# Antibody Fv variants against an Rrf2 family regulator

The target was an Rrf2 family transcriptional regulator from Bacillota.

Target sequence: MISTKGRYSIRILLDLAEHRNGGYIPMKEVAARQDISLKYIEKLMPALKAAGFIESVHGIGGGYRLAREPETYTLWDILLRSEGDLAPVSCLKDGAGACARAADCRTLPVWEGYYRVTREYFSGVTLADLMSLPQGDNYVI

Starting Fv, numbered sequentially along each chain: VH: QVQLVQSGAEVKKPGASVKVSCKASGYIFTFRRMHWVRQAPGQGLEWMGYINPLFGLIKYNEKFRGKATMTSDTSASTAYMELSSLRSDDTAVYYCARQPGPGDLEAYWGQGTTVTVSS VL: DIVMTQSPSTLSASVGDRVTITCKASQDVNNFLAWYQQKPGKAPKLLISDANRLASGVPSRFSGSGSGTEFTLTISSLQPDDFATYFCQQERSFPLTFGQGTKLEIK

The two are predicted to dock like this:
Amino acid sequence: MISTKGRYSIRILLDLAEHRNGGYIPMKEVAARQDISLKYIEKLMPALKAAGFIESVHGIGGGYRLAREPETYTLWDILLRSEGDLAPVSCLKDGAGACARAADCRTLPVWEGYYRVTREYFSGVTLADLMSLPQGDNYVI
Amino acid sequence: QVQLVQSGAEVKKPGASVKVSCKASGYIFTFRRMHWVRQAPGQGLEWMGYINPLFGLIKYNEKFRGKATMTSDTSASTAYMELSSLRSDDTAVYYCARQPGPGDLEAYWGQGTTVTVSS
Amino acid sequence: DIVMTQSPSTLSASVGDRVTITCKASQDVNNFLAWYQQKPGKAPKLLISDANRLASGVPSRFSGSGSGTEFTLTISSLQPDDFATYFCQQERSFPLTFGQGTKLEIK
Repeated sequence: MISTKGRYSIRILLDLAEHRNGGYIPMKEVAARQDISLKYIEKLMPALKAAGFIESVHGIGGGYRLAREPETYTLWDILLRSEGDLAPVSCLKDGAGACARAADCRTLPVWEGYYRVTREYFSGVTLADLMSLPQGDNYVI
Repeated sequence: QVQLVQSGAEVKKPGASVKVSCKASGYIFTFRRMHWVRQAPGQGLEWMGYINPLFGLIKYNEKFRGKATMTSDTSASTAYMELSSLRSDDTAVYYCARQPGPGDLEAYWGQGTTVTVSS
Repeated sequence: DIVMTQSPSTLSASVGDRVTITCKASQDVNNFLAWYQQKPGKAPKLLISDANRLASGVPSRFSGSGSGTEFTLTISSLQPDDFATYFCQQERSFPLTFGQGTKLEIK
């Protein structure tokens, strides 16, 4: 399921996309803008780098940047890589065996449908879409 | 099965407008962008833009900004493209399409709508 | 805009021939390239996505290769149904752009 890992990973990548300048962005600037502790961002970045979403440079003037164009990042891929698994029940996890409980087997078609619809939904939303949404105060969405 | 069905052929005079419709079925309409592509007689394909019906976000090819207006009606699962101030060089077949992209490796095309602009 | 240039513009071939169509991009498009087939009076049909991924229902005699700026569509043994016009399209950057097309004609 989606946790703060997934939500904050989206916010971090969106921040890098919105502040792209051709260079690398210091992690503490992202932390300050997003109001996320630097310690927590440091926990998230290894998975994002391993997924190929960001590039990094060490040292003075170092930091992070997007590895690809914002149009190429789906929310599904970001959430999957940051959360590791998005299956609603253990029976749907990659490498899972048969259902562990009879009740889960009976409801499994419902969870399969939910998982499929959720994947289709997030696969249609990109980082570029989020960059195009208004940041207004009192609007409904 | 995913299906895109477009409105029928149109014959228009210069200066008029035309609105082409594209009704989608077989998937949740708001979950994918709808692209518009034109093909003038004997010519190649030109991407005109897309609408993302989930958010109402529109991306135009700058060549067609001001000429084309893209909208959608989510309750009818229908995308629309209106062409204004028609000229003879707007004569073309206009396609709606779901195209491959990040997270979507399949394509589906409407049958095309022929718009003929003649005096 | 990324300009997509196909070669050749017209190709004459016989049933059973192996044919190759090349598509060059003016800028790096990674693997974000599709190939389409179009017959007269019909909508384009997707053959290849992501440079080398065969679309559902497309015969295995079609294959795609390349990355970056240079891409190739290959038909290993032409069938009568393969005489058509072929387009590449880059999907890396907006505006999305198509090559000018390659007409494959029966010899």

All structures and binding effects were predicted computationally rather than measured.

## 1. Heavy-chain F31L and F55M

In the starting design, the first template, heavy-chain Phe31 lay against target Val117, Glu120 and Tyr121, and heavy-chain Phe55 against target Val125, Asp129 and Leu133. Predicted binding by the F31L/F55M variant trailed far behind the template's. No reliable pose emerged. One or both rings may have been needed to cover these largely hydrophobic patches.

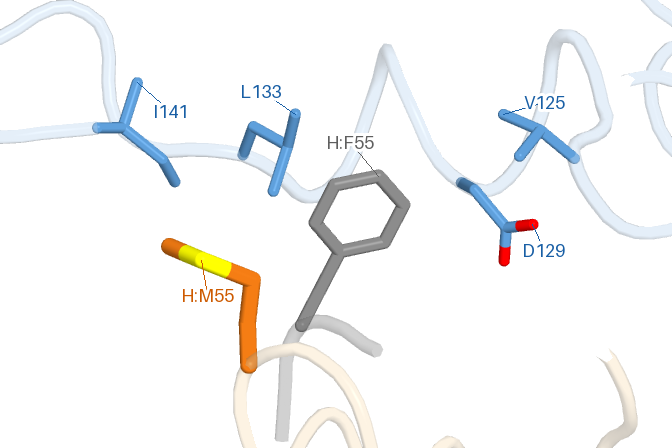
Heavy-chain F55M (old side chain gray, new orange), overlaid on the template's pose near target Val125, Asp129 and Leu133 (blue). Each close-up shows one of several predicted models, with close polar atoms joined by dashes; some don't hold up in repeat predictions, and the text doesn't count them.

## 2. Heavy-chain R33Q and F55Y

Heavy-chain Arg33 hydrogen-bonded to target Thr126 and formed a salt bridge with target Asp129, which heavy-chain Phe55 also touched. Under R33Q and F55Y, the modelled interface became much weaker. Its geometry was uncertain, but losing the charge pair or burying a hydroxyl could have been responsible.

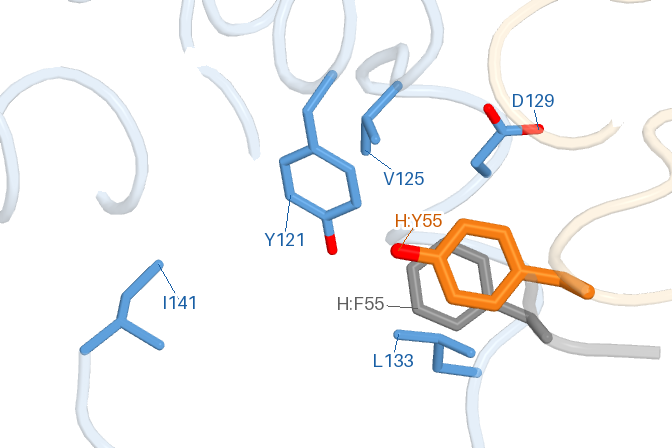
Heavy-chain F55Y near target Tyr121, Val125, Asp129 and Leu133.

## 3. Heavy-chain G103Q and light-chain F32L

Heavy-chain Gly103 grazed target Thr74 and Ser123, while light-chain Phe32 rested on target Thr72. The variant was predicted to bind far less tightly than the template and could not be placed reliably. Glutamine may have crowded the loop, or leucine covered less surface.

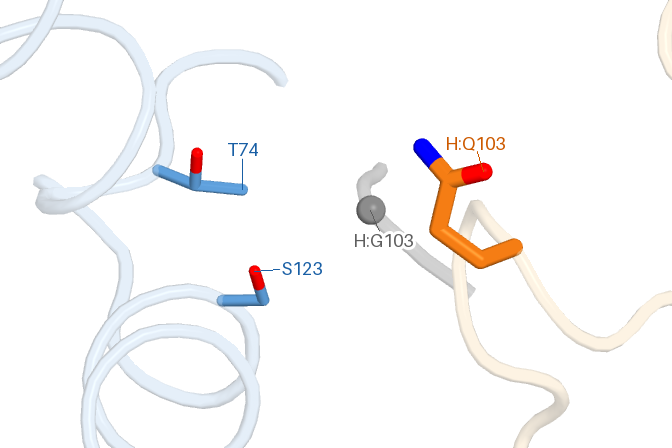
Heavy-chain G103Q, overlaid near target Thr74 and Ser123.

## 4. Heavy-chain R32D and L54I

Heavy-chain Arg32 lay along target Glu120 and hydrogen-bonded to its backbone; heavy-chain Leu54 contacted target Tyr121. The replacements rendered the Fv a much less potent binder in the prediction, with no dependable pose. Repulsion between aspartate and target Glu120 was plausible, although L54I could also have contributed.

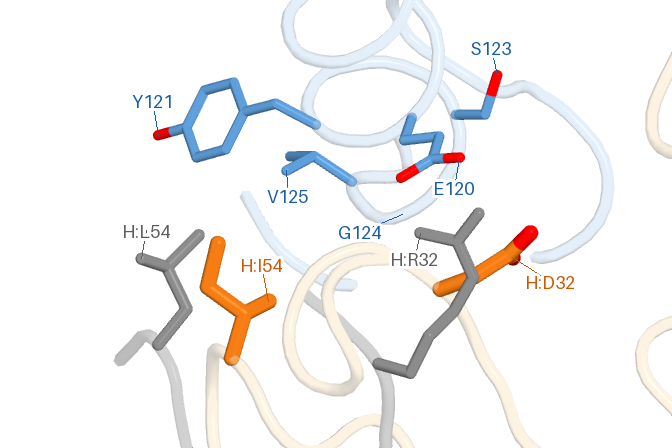
Heavy-chain R32D and L54I near target Glu120, Tyr121 and Ser123.

## 5. Heavy-chain L54Y and F55R, light-chain F32Y

Heavy-chain Leu54 and Phe55 covered the target patch around Tyr121, Val125 and Leu133, and light-chain Phe32 met target Thr72. Computed binding by this variant fell far short of the template's. Its contacts were unresolved, but the more polar side chains may have suited these surfaces poorly.

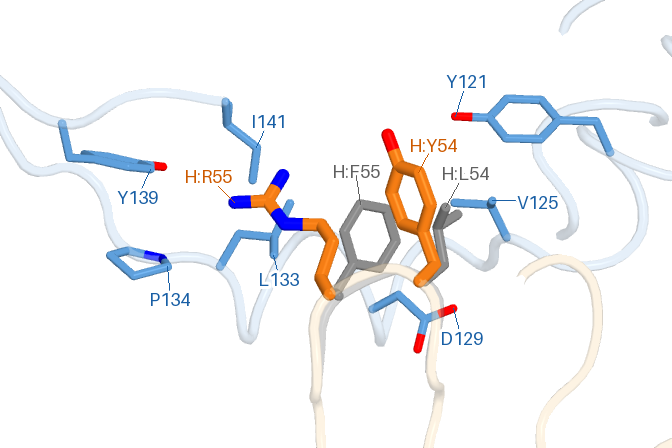
Heavy-chain L54Y and F55R, overlaid near target Tyr121, Val125, Asp129 and Leu133.

## 6. Heavy-chain L57K and P102S

Heavy-chain Leu57 touched target Asp129, Ser132 and Leu133; heavy-chain Pro102 sat against target Thr72 and Thr74. With both replaced, the predicted interface weakened greatly and no clear binding mode remained. Lost hydrophobic contact or a looser CDR-H3 loop could explain this.

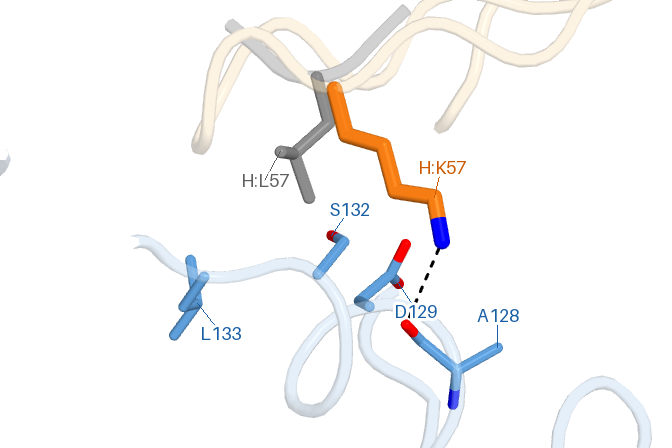
Heavy-chain L57K near target Asp129, Ser132 and Leu133.

## 7. Heavy-chain F31R, R32Y and P102S

Heavy-chain Phe31 and Arg32 engaged the target helix around Glu120, and heavy-chain Pro102 met target Thr72 and Thr74. This variant was expected to bind much less tightly than the template. It lacked a trustworthy pose, perhaps because neighboring helix contacts were disturbed together.

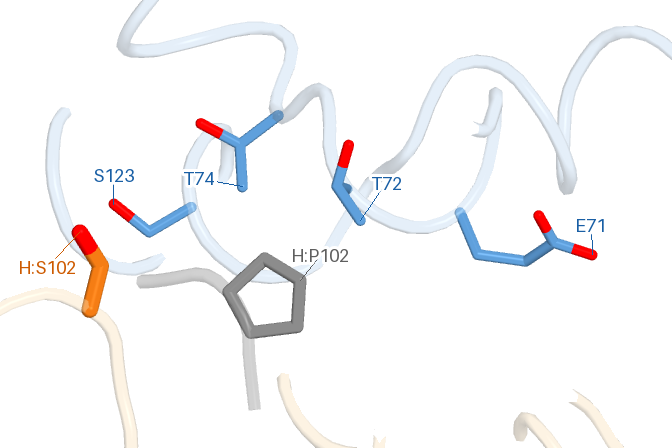
Heavy-chain P102S, overlaid near target Thr72, Thr74 and Ser123.

## 8. Heavy-chain L57K and light-chain F32L

Heavy-chain Leu57 contacted target Asp129, Ser132 and Leu133, and light-chain Phe32 contacted target Thr72. Together, the replacements lowered predicted binding potency. The pose was uncertain, and reduced nonpolar contact at either site could have been the cause.

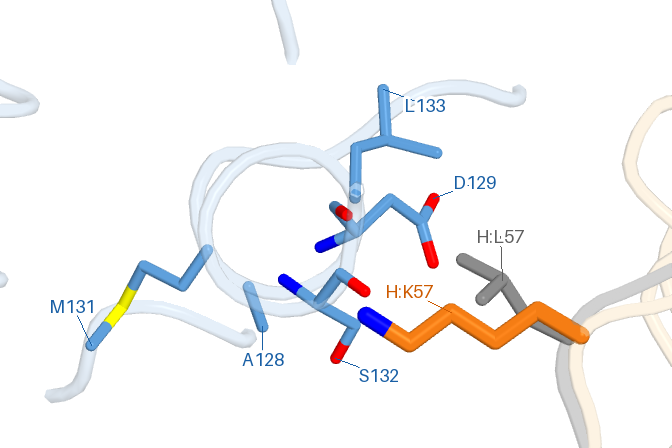
Heavy-chain L57K, overlaid near target Asp129, Ser132 and Leu133.

## 9. Light-chain E91D and R92Y

Light-chain Glu91 had no consistent target contact, and light-chain Arg92 only brushed target Glu69. Predicted binding by the E91D/R92Y variant surpassed that of the template, which it replaced.

Light-chain Tyr92 packed against target Arg68, Glu69 and Thr72, whereas light-chain Asp91 merely grazed Thr72. Light-chain Phe32 gained contact with target Arg68, and heavy-chain Leu57 lost target Leu133. The broad tyrosine ring probably helped, although neither replacement was tested alone.

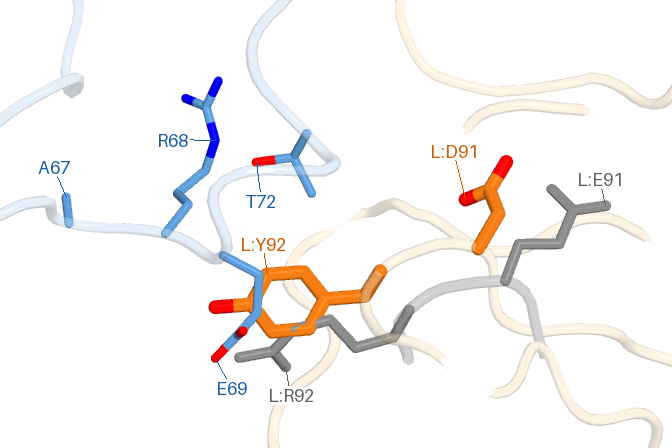
Light-chain E91D and R92Y near target Arg68, Glu69 and Thr72.

## 10. Heavy-chain Y50N and L57M

Heavy-chain Tyr50 lightly touched target Asp129, and heavy-chain Leu57 rested on target Asp129 and Ser132. Under these replacements, the computed interface became far weaker, with no reliable pose. The tyrosine may have supported neighboring side chains, or flexible methionine may have fitted less well.

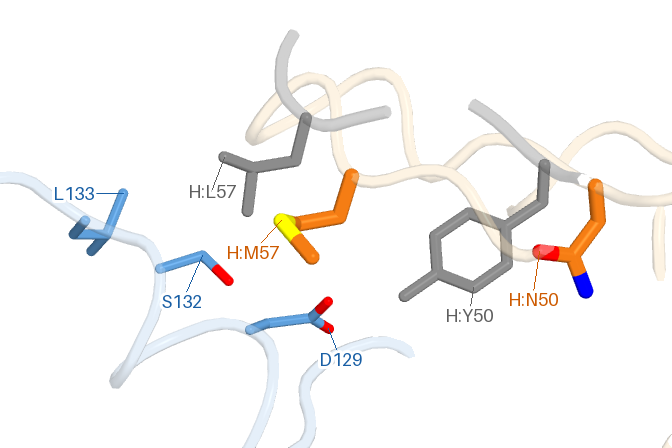
Heavy-chain Y50N and L57M near target Asp129, Ser132 and Leu133.

## 11. Light-chain F94V

Light-chain Phe94 lay against target Glu71. The F94V variant was predicted to bind more tightly than the template and was carried forward. Valine touched the same residue, so the contacts did not explain the gain; a smaller side chain may have accommodated the glutamate better.

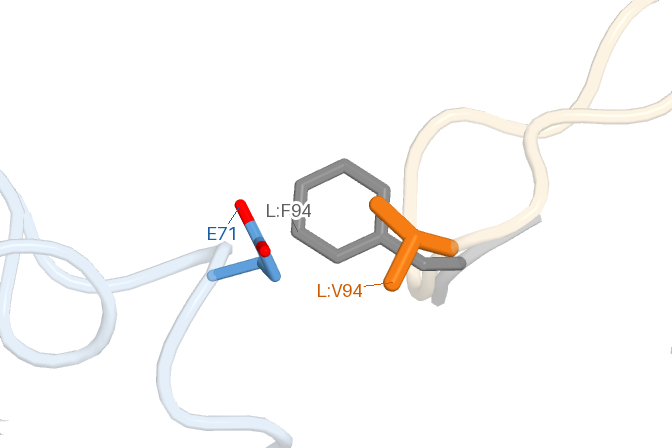
Light-chain F94V near target Glu71.

## 12. Heavy-chain F31Y and light-chain Y92H

Heavy-chain Phe31 contacted target Val117, Glu120 and Tyr121. Light-chain Tyr92 covered target Arg68, Glu69 and Thr72 and hydrogen-bonded to the Glu69 backbone. The replacements made the Fv a less potent binder in the model.

Heavy-chain Tyr31 lost target Val117, and light-chain His92 lost target Arg68 and the hydrogen bond. Light-chain Asn30 reached target Arg68, but light-chain Ser93 left target Glu69. Reduced coverage by either ring could have accounted for the decline.

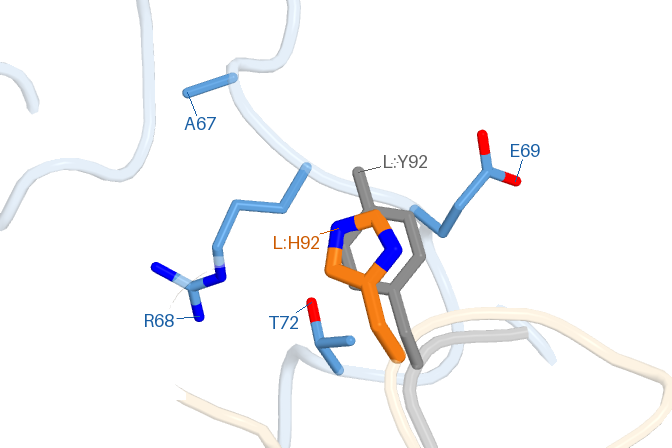
Light-chain Y92H near target Arg68, Glu69 and Thr72.

## 13. Light-chain Y92Q and S93R

Light-chain Tyr92 spanned target Arg68, Glu69 and Thr72, with light-chain Ser93 also touching Glu69. Modelled binding by this variant trailed that of the template.

Both new residues contacted only target Glu69, light-chain Arg93 forming a salt bridge. Target Glu71 lost its salt bridge to heavy-chain Arg33 and its hydrogen bond to heavy-chain Tyr50. The added charge pair apparently could not offset these losses and the missing ring.

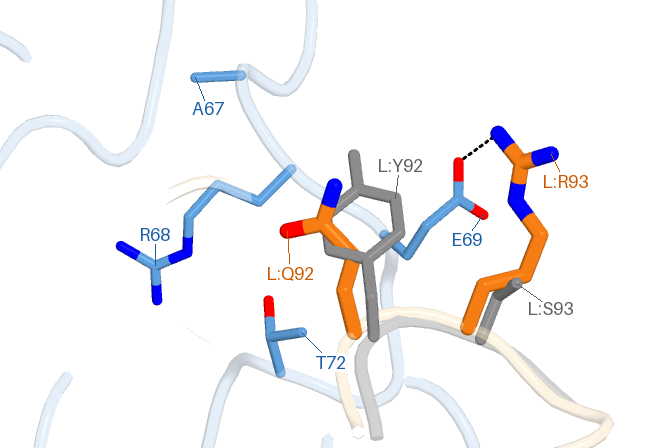
Light-chain Y92Q and S93R near target Arg68, Glu69 and Thr72.

## 14. Heavy-chain P102E, light-chain F32H and Y92Q

Heavy-chain Pro102 now only skimmed target Ser123, while light-chain Phe32 and Tyr92 both covered target Arg68 and Thr72. Under the replacements, the predicted interface weakened sharply and its arrangement was unclear. Losing both large rings, or adding negative charge near an acidic surface, may have been responsible.

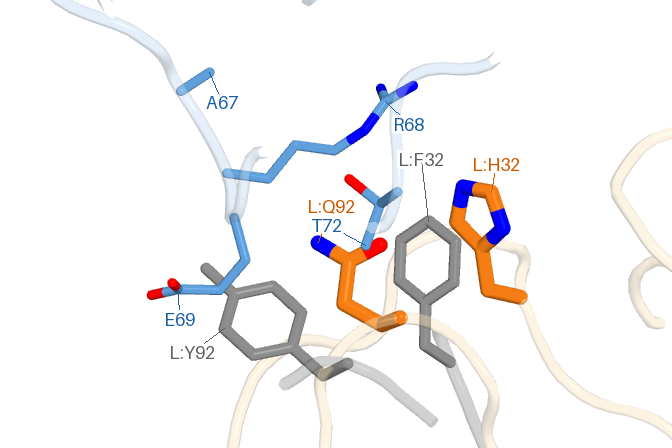
Light-chain F32H and Y92Q near target Arg68, Glu69 and Thr72.

## 15. Light-chain F32E

Light-chain Phe32 rested on target Arg68 and Thr72. The F32E variant was expected to bind far less tightly than the template. Glutamate made no stable contact, even with the target arginine, and light-chain Tyr92 also lost both residues. This suggested that the phenylalanine both covered the target and positioned the tyrosine.

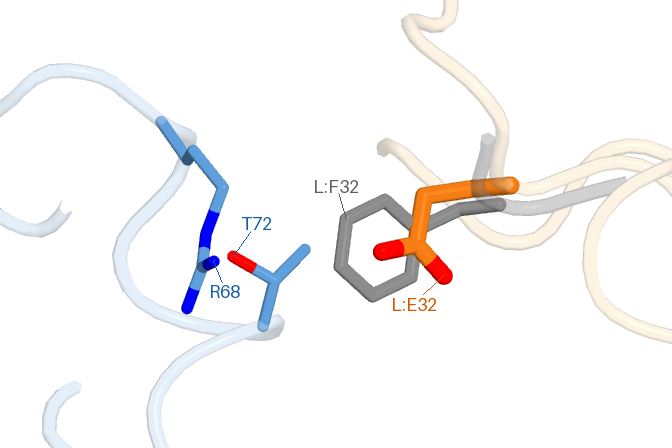
Light-chain F32E near target Arg68 and Thr72.

## 16. Heavy-chain R33K and P102T, light-chain D91L

Heavy-chain Arg33 formed salt bridges with target Glu71 and Asp129. Heavy-chain Pro102 grazed target Ser123, and light-chain Asp91 grazed target Thr72. The replacements raised predicted binding potency and were retained.

Heavy-chain Lys33 kept both bridges and added a hydrogen bond to target Thr126, while heavy-chain Thr102 hydrogen-bonded to the backbone of target Thr72. Light-chain Leu91 remained marginal. The added bonds or the removal of a negative charge may have helped, but their effects were not separated.

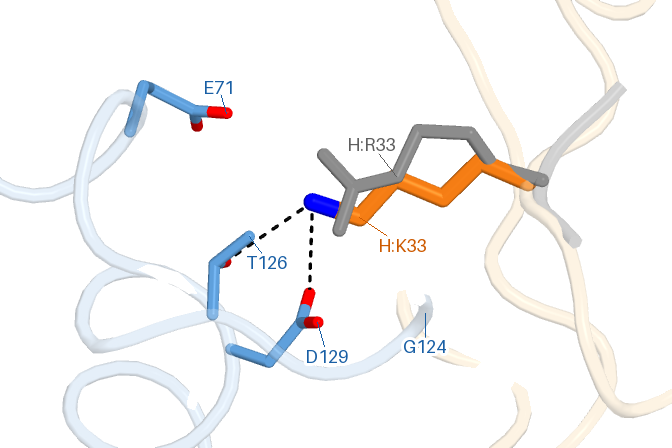
Heavy-chain R33K near target Glu71, Thr126 and Asp129.

## Final design and target preferences

Variant 16 ranked best, with predicted binding far above the start. It carried heavy-chain R33K and P102T and light-chain E91L, R92Y and F94V.

Final Fv: VH: QVQLVQSGAEVKKPGASVKVSCKASGYIFTFRKMHWVRQAPGQGLEWMGYINPLFGLIKYNEKFRGKATMTSDTSASTAYMELSSLRSDDTAVYYCARQPGTGDLEAYWGQGTTVTVSS VL: DIVMTQSPSTLSASVGDRVTITCKASQDVNNFLAWYQQKPGKAPKLLISDANRLASGVPSRFSGSGSGTEFTLTISSLQPDDFATYFCQQLYSVPLTFGQGTKLEIK

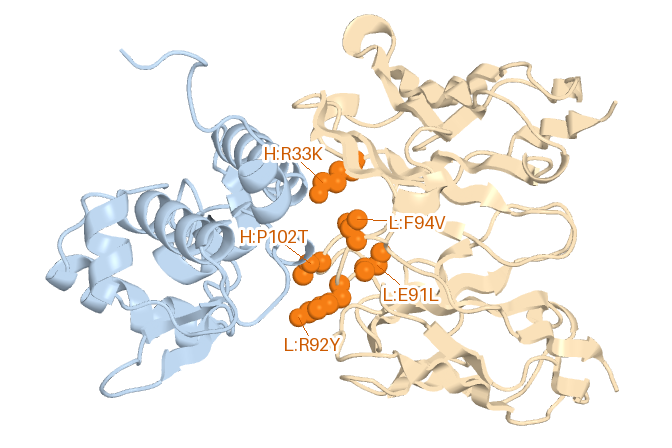
The final complex, with the target pale blue, the Fv pale orange and side chains differing from the start as orange spheres.

The predictions favored large aromatic rings at light-chain 32 and 92 over target Arg68 and Thr72, and compact valine over phenylalanine at light-chain 94. The preferred design placed a positive charge at heavy-chain 33 between target Glu71 and Asp129, with further hydrogen bonds from heavy-chain Arg32, Tyr50, Asn52, Lys59 and Thr102. It kept hydrophobic heavy-chain Phe31, Leu54, Phe55 and Leu57 against target Val117, Tyr121, Val125 and Leu133.

The clearest replacement to avoid was glutamate at light-chain 32. On the less direct evidence of combined replacements, the predictions also disfavored acidic residues at heavy-chain 32 or 102, a neutral residue at heavy-chain 33, added polarity at the hydrophobic heavy-chain positions, and smaller polar residues in place of light-chain Tyr92.